# Shaping a minibinder for peptide-methionine (R)-S-oxide reductase

Peptide-methionine (R)-S-oxide reductase is an enzyme that repairs oxidized methionine. The site considered here is made mostly of loops around a few strands, mixing aromatic side chains with charged ones.

Target sequence: MDNAEWKKRLSELQYKILREADTEDPWTGAYLKVKTAGVYHCAACNNPLFASGTKFNSKTGWPSFWQPVHPERVITRPDPRYNMERTEVLCAHCDGHLGHVFNDGPQPTGLRYCVNSVALYLRPSKDATDRP

The starting binder, with 63 residues and three helices: QSEEELEREVYREMYEELKREARRRLRANGLPGTEEEVRRALDPSFSAEEFGRLYERIRRRLQ

Modelled complex:
């Protein structure tokens, strides 16, 4: 799907973040303090990305996860934008920008996936028997 | 509630300090430091430990 079609489907803010690699303002995102059990999907293409069980309070202004649901669900690549050394995280299905990953996270991975809430859509656990 | 109000004030001050530092780093890298650039550079600029220390420092100051 090209960006013209994404612009029709996504909100203006979703498009700026997912397709133009913008960042939501810190401490404003809908999922920052959410503790609901479920799986966070790409807001654009519905690719499952992060389970709620890997979400943690990083004390930053953005939702943080220590691992995706599967390594193949995300792409990581160097991000030299603004002459900074960062590792960008993208949705592996639609190439949507999610955020960045850092090496200052908790065990077991030591990773902090710092992701924009606007790039995500939480699908809550609908059946209590499937909950951890 | 006063605890919730304190936390909002802490985050507001954290955001202003983070913006100033991000702008400084952008300018040191030869960029203008526009509001858009600052916004897009915030999340990579600080470790989780740095965020935590800044939170506690500001909270103590506002208490």
């Amino acid at each position: 799907m090209d960006n013209a079609e994404w612009k029709k489907r996504l909100s203006e803010l979703q498009y700026k973040i997912l397709r133009e690699a913008d960042t939501e303002d810190p401490w404003t995102g809908a999922y920052l303090k959410v503790k609901t059990a479920g799986v966070y999907h790409c807001a654009a293409c519905n690719n499952p990305l992060f389970a709620s069980g890997t979400k943690f309070n990083s004390k930053t202004g953005w939702p943080s996860f220590w691992q995706p649901v599967h390594p193949e669900r995300v792409i990581t690549r160097p991000d030299p934008r603004y002459n900074m050394e960062r590792t960008e995280v993208l949705c592996a299905h639609c190439d949507g920008h999610l955020g960045h990953v850092f090496n200052d996270g908790p065990q077991p991975t030591g990773l902090r996936y710092c992701v924009n809430s606007v790039a995500l859509y939480l699908r809550p656990s609908k059946d209590a028997t499937d909950r951890p | 509630q006063s605890e919730e109000e304190l936390e909002r004030e802490v985050y507001r001050e954290m955001y202003e300090e983070l913006k100033r530092e991000a702008r400084r780093r952008l300018r040191a890298n030869g960029l203008p430091g526009t509001e858009e650039e600052v916004r897009r550079a915030l999340d990579p600029s600080f470790s989780a430990e740095e965020f935590g220390r800044l939170y506690e420092r500001i909270r103590r100051r506002l208490q």

All structures and binding effects here come from computation, and none has been measured in a laboratory. Each trial mutates the reference, meaning the best binder so far, and only an improvement replaces it.

## The binder's central loop and the helices around it

What does D43Q do in the loop between binder helices 2 and 3? It is predicted to strengthen binding, and becomes part of the reference. Glutamine keeps aspartate's contacts with target W62 and C114, reaches T23, and hydrogen-bonds to H100 and, through its backbone, R86. A longer, neutral amide seems to suit this spot, even though binder E7 loses its salt bridge to target K33.

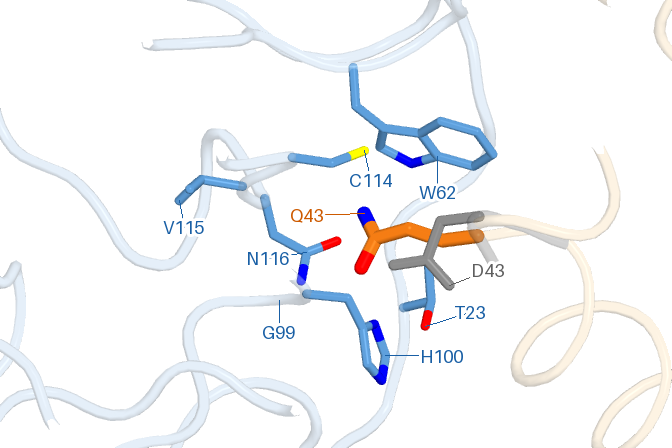
D43Q near target T23, W62, H100 and C114, with the old side chain gray, the new one orange and target residues blue. Here and below, any dashes link polar atoms that lie close in one sampled model; the discussion ignores those that don't recur across predictions.

Does lengthening an amide in helix 1, with N29Q, matter? The mutation is predicted to be neutral, so N29 stays. Either side chain rests against target N83, and the extra length finds no new partner.

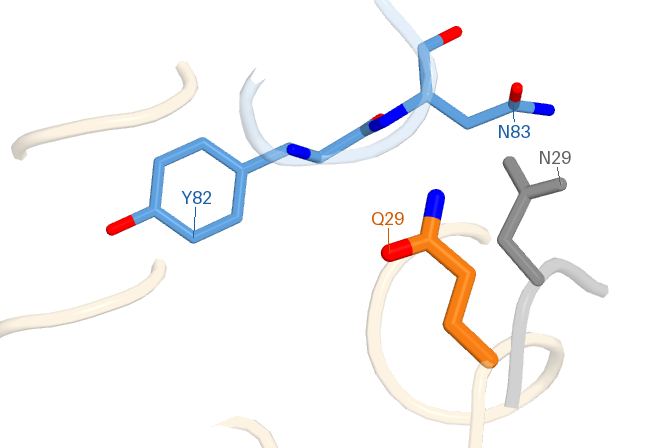
N29Q beside target Y82 and N83.

What about enlarging two alanines, with A41L in helix 2 and A48H in helix 3? The pair is a predicted loss. L41 meets target Y82 and M84, where alanine only grazed M84 and R86, while H48 adds hydrogen bonds to the backbone of target S58 and D104. However, binder R40 loses its backbone hydrogen bond to target R86 and approaches the like charge of target R81, which may outweigh those additions.

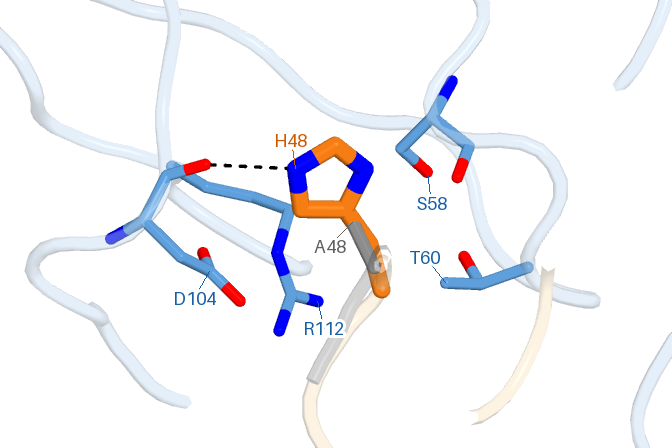
A48H among target S58, T60, D104 and R112.

How does helix 1 respond to E7D with Y11S? This design is predicted to bind more weakly. D7 forms a salt bridge with target K33, which E7 only brushed, and S11 still touches target W27. Serine offers tryptophan much less surface than tyrosine does, a plausible cost, though neither mutation is tested alone.

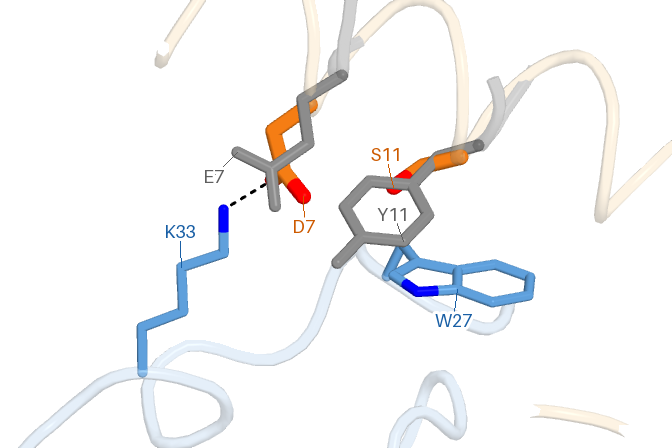
Y11S and E7D with target W27 and K33.

What follows from Y15K in helix 1 together with A48L? The combination is predicted to be beneficial, and both mutations carry forward. K15 replaces tyrosine's hydrogen bond to target D25 with a salt bridge while still lying against P26 and W27. L48 keeps the backbone hydrogen bond to target D104 and extends its packing from R112 to S58 and D104. Charge pairing, fuller packing or both could be responsible.

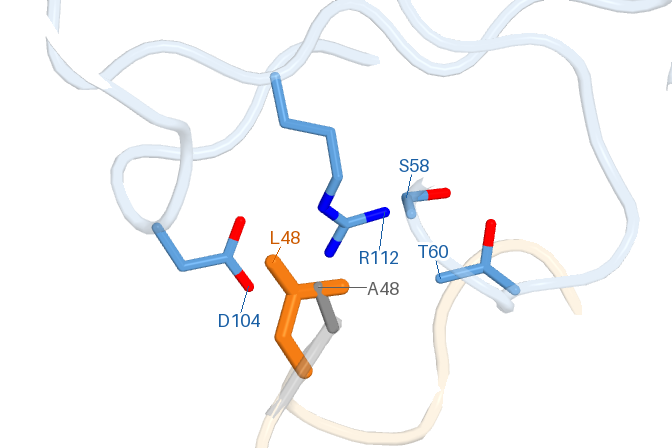
A48L with target S58, T60, D104 and R112.

## Around target D22, Y82 and N83

Can asparagine stand in for arginine in helix 2, as R40N? The swap is predicted to weaken binding. Arginine forms a salt bridge with target D22 and hydrogen-bonds to the backbone of E20, whereas asparagine makes hydrogen bonds to D22 and T23. Binder Q43 also loses its backbone bond to target R86. Reach, charge or both may be missing.

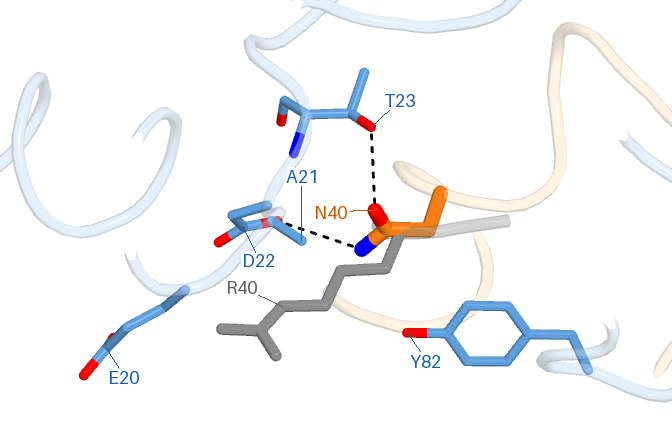
R40N near target E20, D22, T23 and Y82.

And a ring at the same position, R40H? This too is a poorer predicted binder. Histidine hydrogen-bonds to target D22 and Y82, but gives up the salt bridge and the bond to E20. Both binder positions 40 and 43 lose their backbone bonds to target R86. Like asparagine, histidine is shorter than arginine, and it is mostly uncharged.

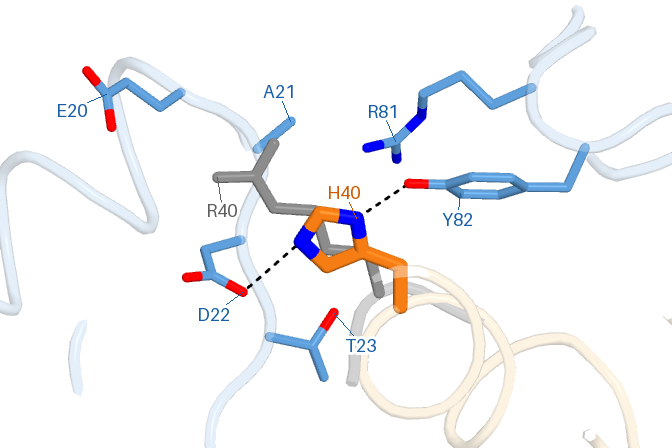
R40H near target E20, D22, R81 and Y82.

What happens when N29V accompanies Q43G? Together they are predicted to be deleterious. V29 still touches target N83 but lacks asparagine's backbone hydrogen bond to it. G43 only skims target W62 and F102, surrendering glutamine's packing and its bonds to H100 and R86. Given the earlier D43Q result, removing glutamine is the likelier cause, although valine may contribute.

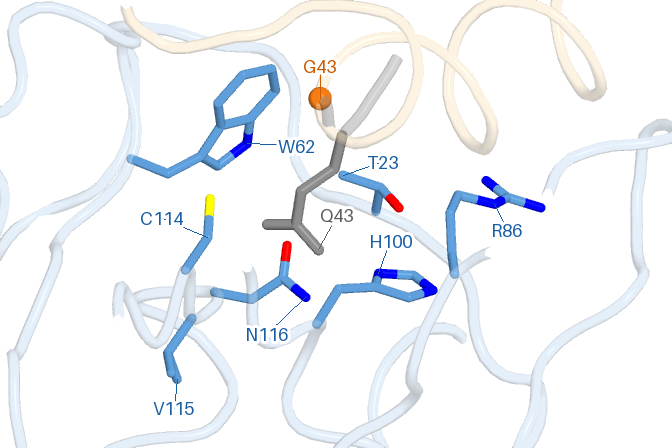
Q43G with target T23, W62, R86, H100 and C114.

How does R40K compare with the reference? Predicted binding is about the same, and arginine remains. Lysine lacks the salt bridge to target D22, yet keeps the hydrogen bond to E20's backbone and its own backbone bond to target R86. Across the three substitutions, a long, positive side chain that reaches E20 appears more important than that particular salt bridge.

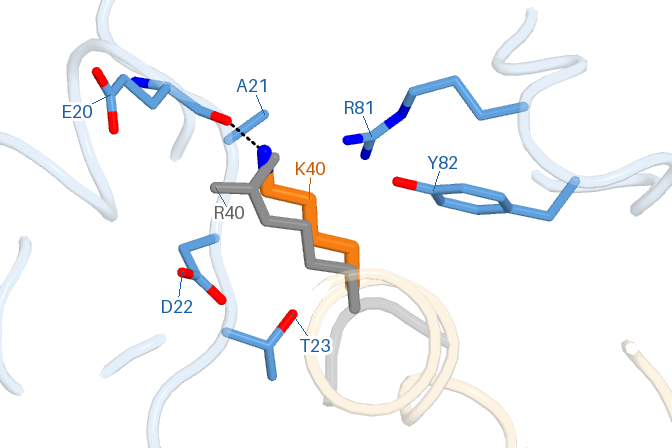
R40K beside target E20, A21, D22 and Y82.

## The flanks of the interface

What does proline do in helix 3, as L48P? It leaves predicted binding essentially unchanged, so leucine stays. Proline touches the same target residues, S58, D104 and R112, but has no backbone NH to donate to D104. That bond may be dispensable, or offset by a new contact between binder F51 and target K59.

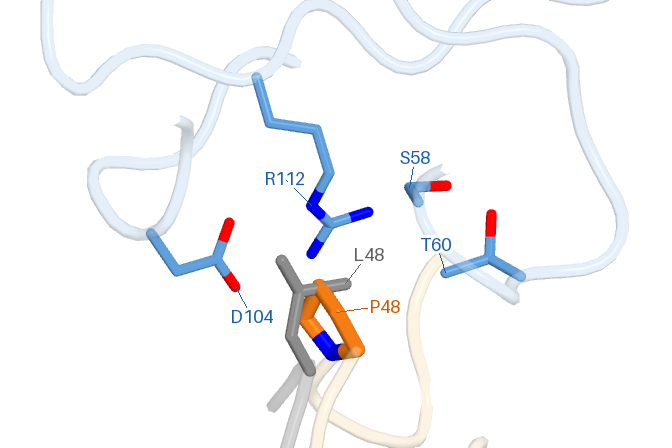
L48P among target S58, T60, D104 and R112.

Does trimming a helix 1 leucine, with L26A, make a difference? Yes, it is a predicted loss. Leucine leans on target Y82, while alanine makes no lasting contact with the target. Hydrophobic cover for that aromatic ring appears worth keeping.

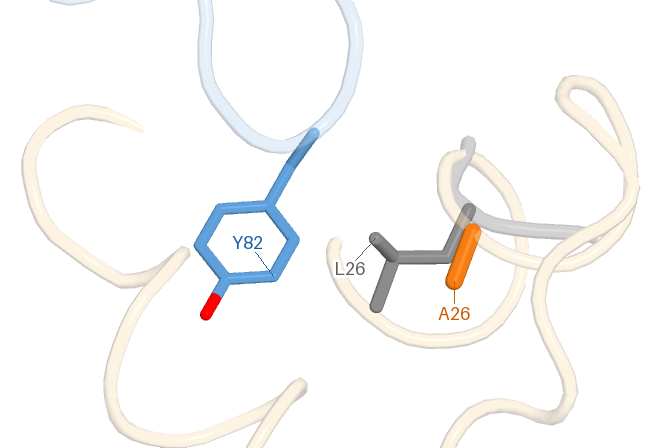
L26A next to target Y82.

## Around target W62, R86 and F102

What comes of S45N in the binder's central loop? It is a predicted gain and joins the reference. Serine has no consistent target partner, whereas asparagine reaches target F102. Binder R39 and L42 also gain backbone hydrogen bonds to target T23 and R86, respectively, while binder P44 leaves F102. The benefit may therefore come partly from the loop settling differently.

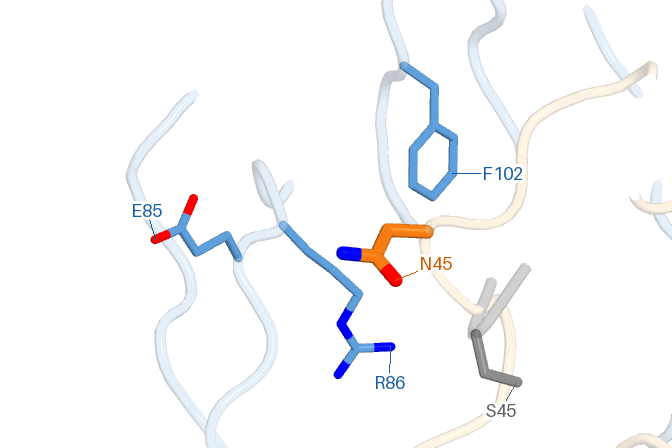
S45N near target E85, R86 and F102, with the old binder laid onto the new pose.

How does the loop take an aromatic residue next door, P44Y? The design is predicted to bind far more weakly. Proline touches target W62, while tyrosine contacts Y82, M84, R86, H100 and F102 and adds a backbone hydrogen bond to R86. These contacts do not explain so large a loss. The ring may push the binder out of position, since binder K15, L18 and R39 each lose some packing.

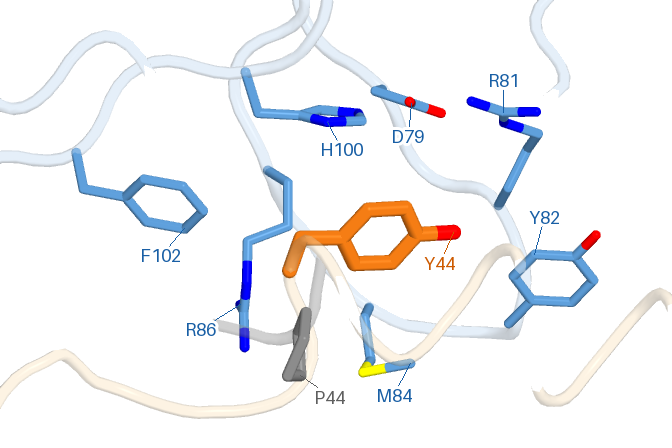
P44Y among target Y82, M84, R86, H100 and F102.

What if R39E reverses a charge in helix 2 while L42Y enlarges a loop residue? The result is a large predicted loss, and the binder can no longer be placed reliably on the target. In the reference, R39 forms a salt bridge with target D22, and L42 nestles against target T23 and W62. Charge repulsion and crowding are both plausible, but without a dependable structure they remain guesses.

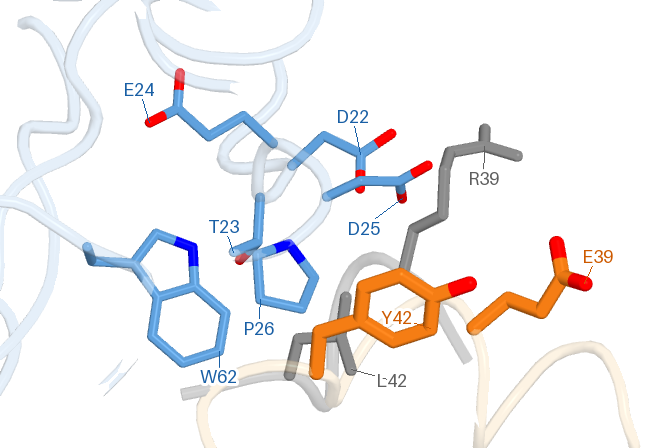
L42Y and R39E with target D22, T23, P26 and W62.

What is the effect of adding two charges, A41E and L48R? They are predicted to weaken binding. E41 forms salt bridges with target R81 and R86, where alanine made little contact, but binder R40 leaves target Y82 and binder L42 loses its backbone bond to R86. R48 keeps leucine's partners and adds target F56, yet brings positive charge close to target R112. Either the repulsion or the disturbed neighbours could be the cost.

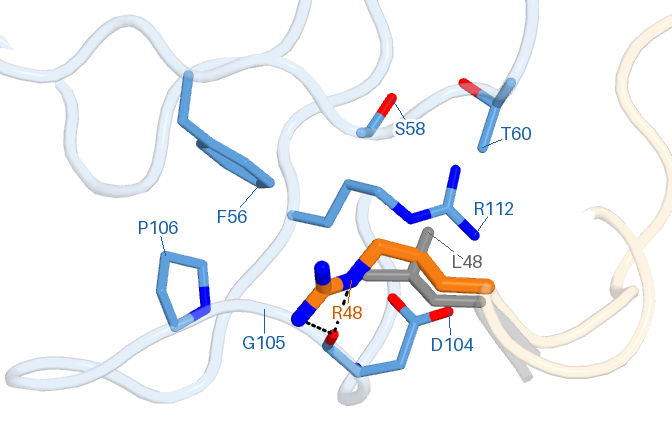
L48R near target F56, S58, D104 and R112.

How do L42I and P44G fare together in the loop? This design is predicted to bind more tightly, and both mutations are kept. I42 retains leucine's contacts with target T23 and W62 and adds P26, though the backbone bond to R86 disappears. G44 gives up proline's contact with target W62 and only brushes M84 and F102, and binder N45 leaves F102. Isoleucine may fit better, or glycine may relax the loop, but the contacts do not settle which.

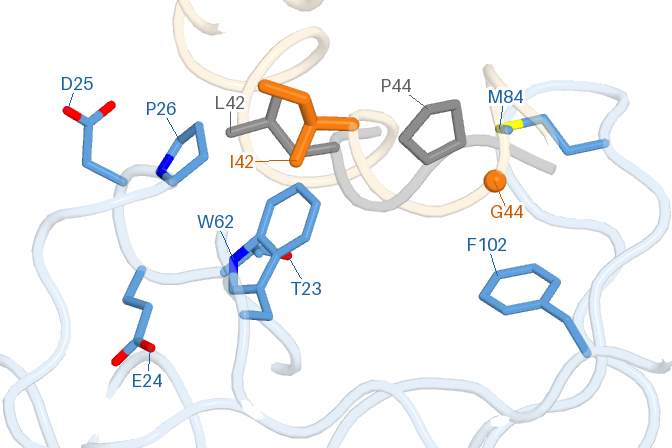
L42I and P44G with target T23, P26, W62, M84 and F102.

## The whole interface

The best design carries Y15K, L42I, Q43 from the D43Q mutation, P44G, S45N and A48L. It is a far better predicted binder than the start, and its interface is modelled with confidence.

Final sequence: QSEEELEREVYREMKEELKREARRRLRANGLPGTEEEVRRAIQGNFSLEEFGRLYERIRRRLQ

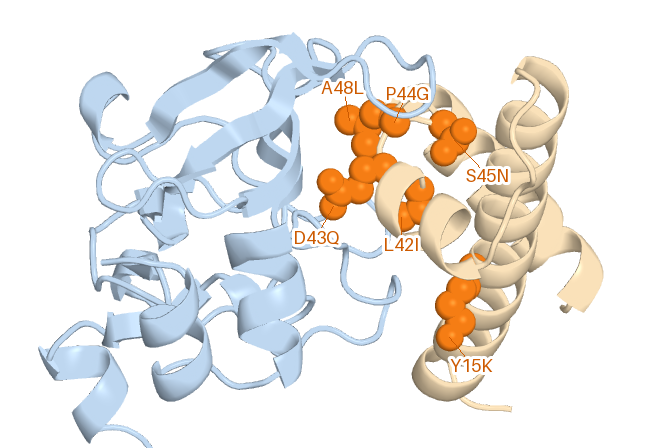
The final complex, with the target pale blue, the binder pale orange and side chains that differ from the start as orange spheres.

The predictions favor a binder whose central loop places glutamine at 43 against target W62, H100 and C114, beside an aliphatic residue at 42. They prefer a compact residue at 44 and asparagine over serine at 45. In helix 2, they favor a long, positive side chain at 40 that reaches target E20, and the best design keeps R39 paired with target D22.

On the flanks, the predictions favor binder L26 against target Y82. Binder Y11 against target W27 and binder K15 opposite target D25 have support only from paired mutations, while position 48 accepts leucine or proline.

The predictions argue against tyrosine at 44, asparagine or histidine at 40, and alanine at 26. Paired trials also caution against glutamate at 39 with tyrosine at 42, glycine at 43 with valine at 29, and enlarging 41 while placing histidine or arginine at 48. Several of these changes add contacts yet lower predicted binding, so weigh each new contact against what it disturbs nearby.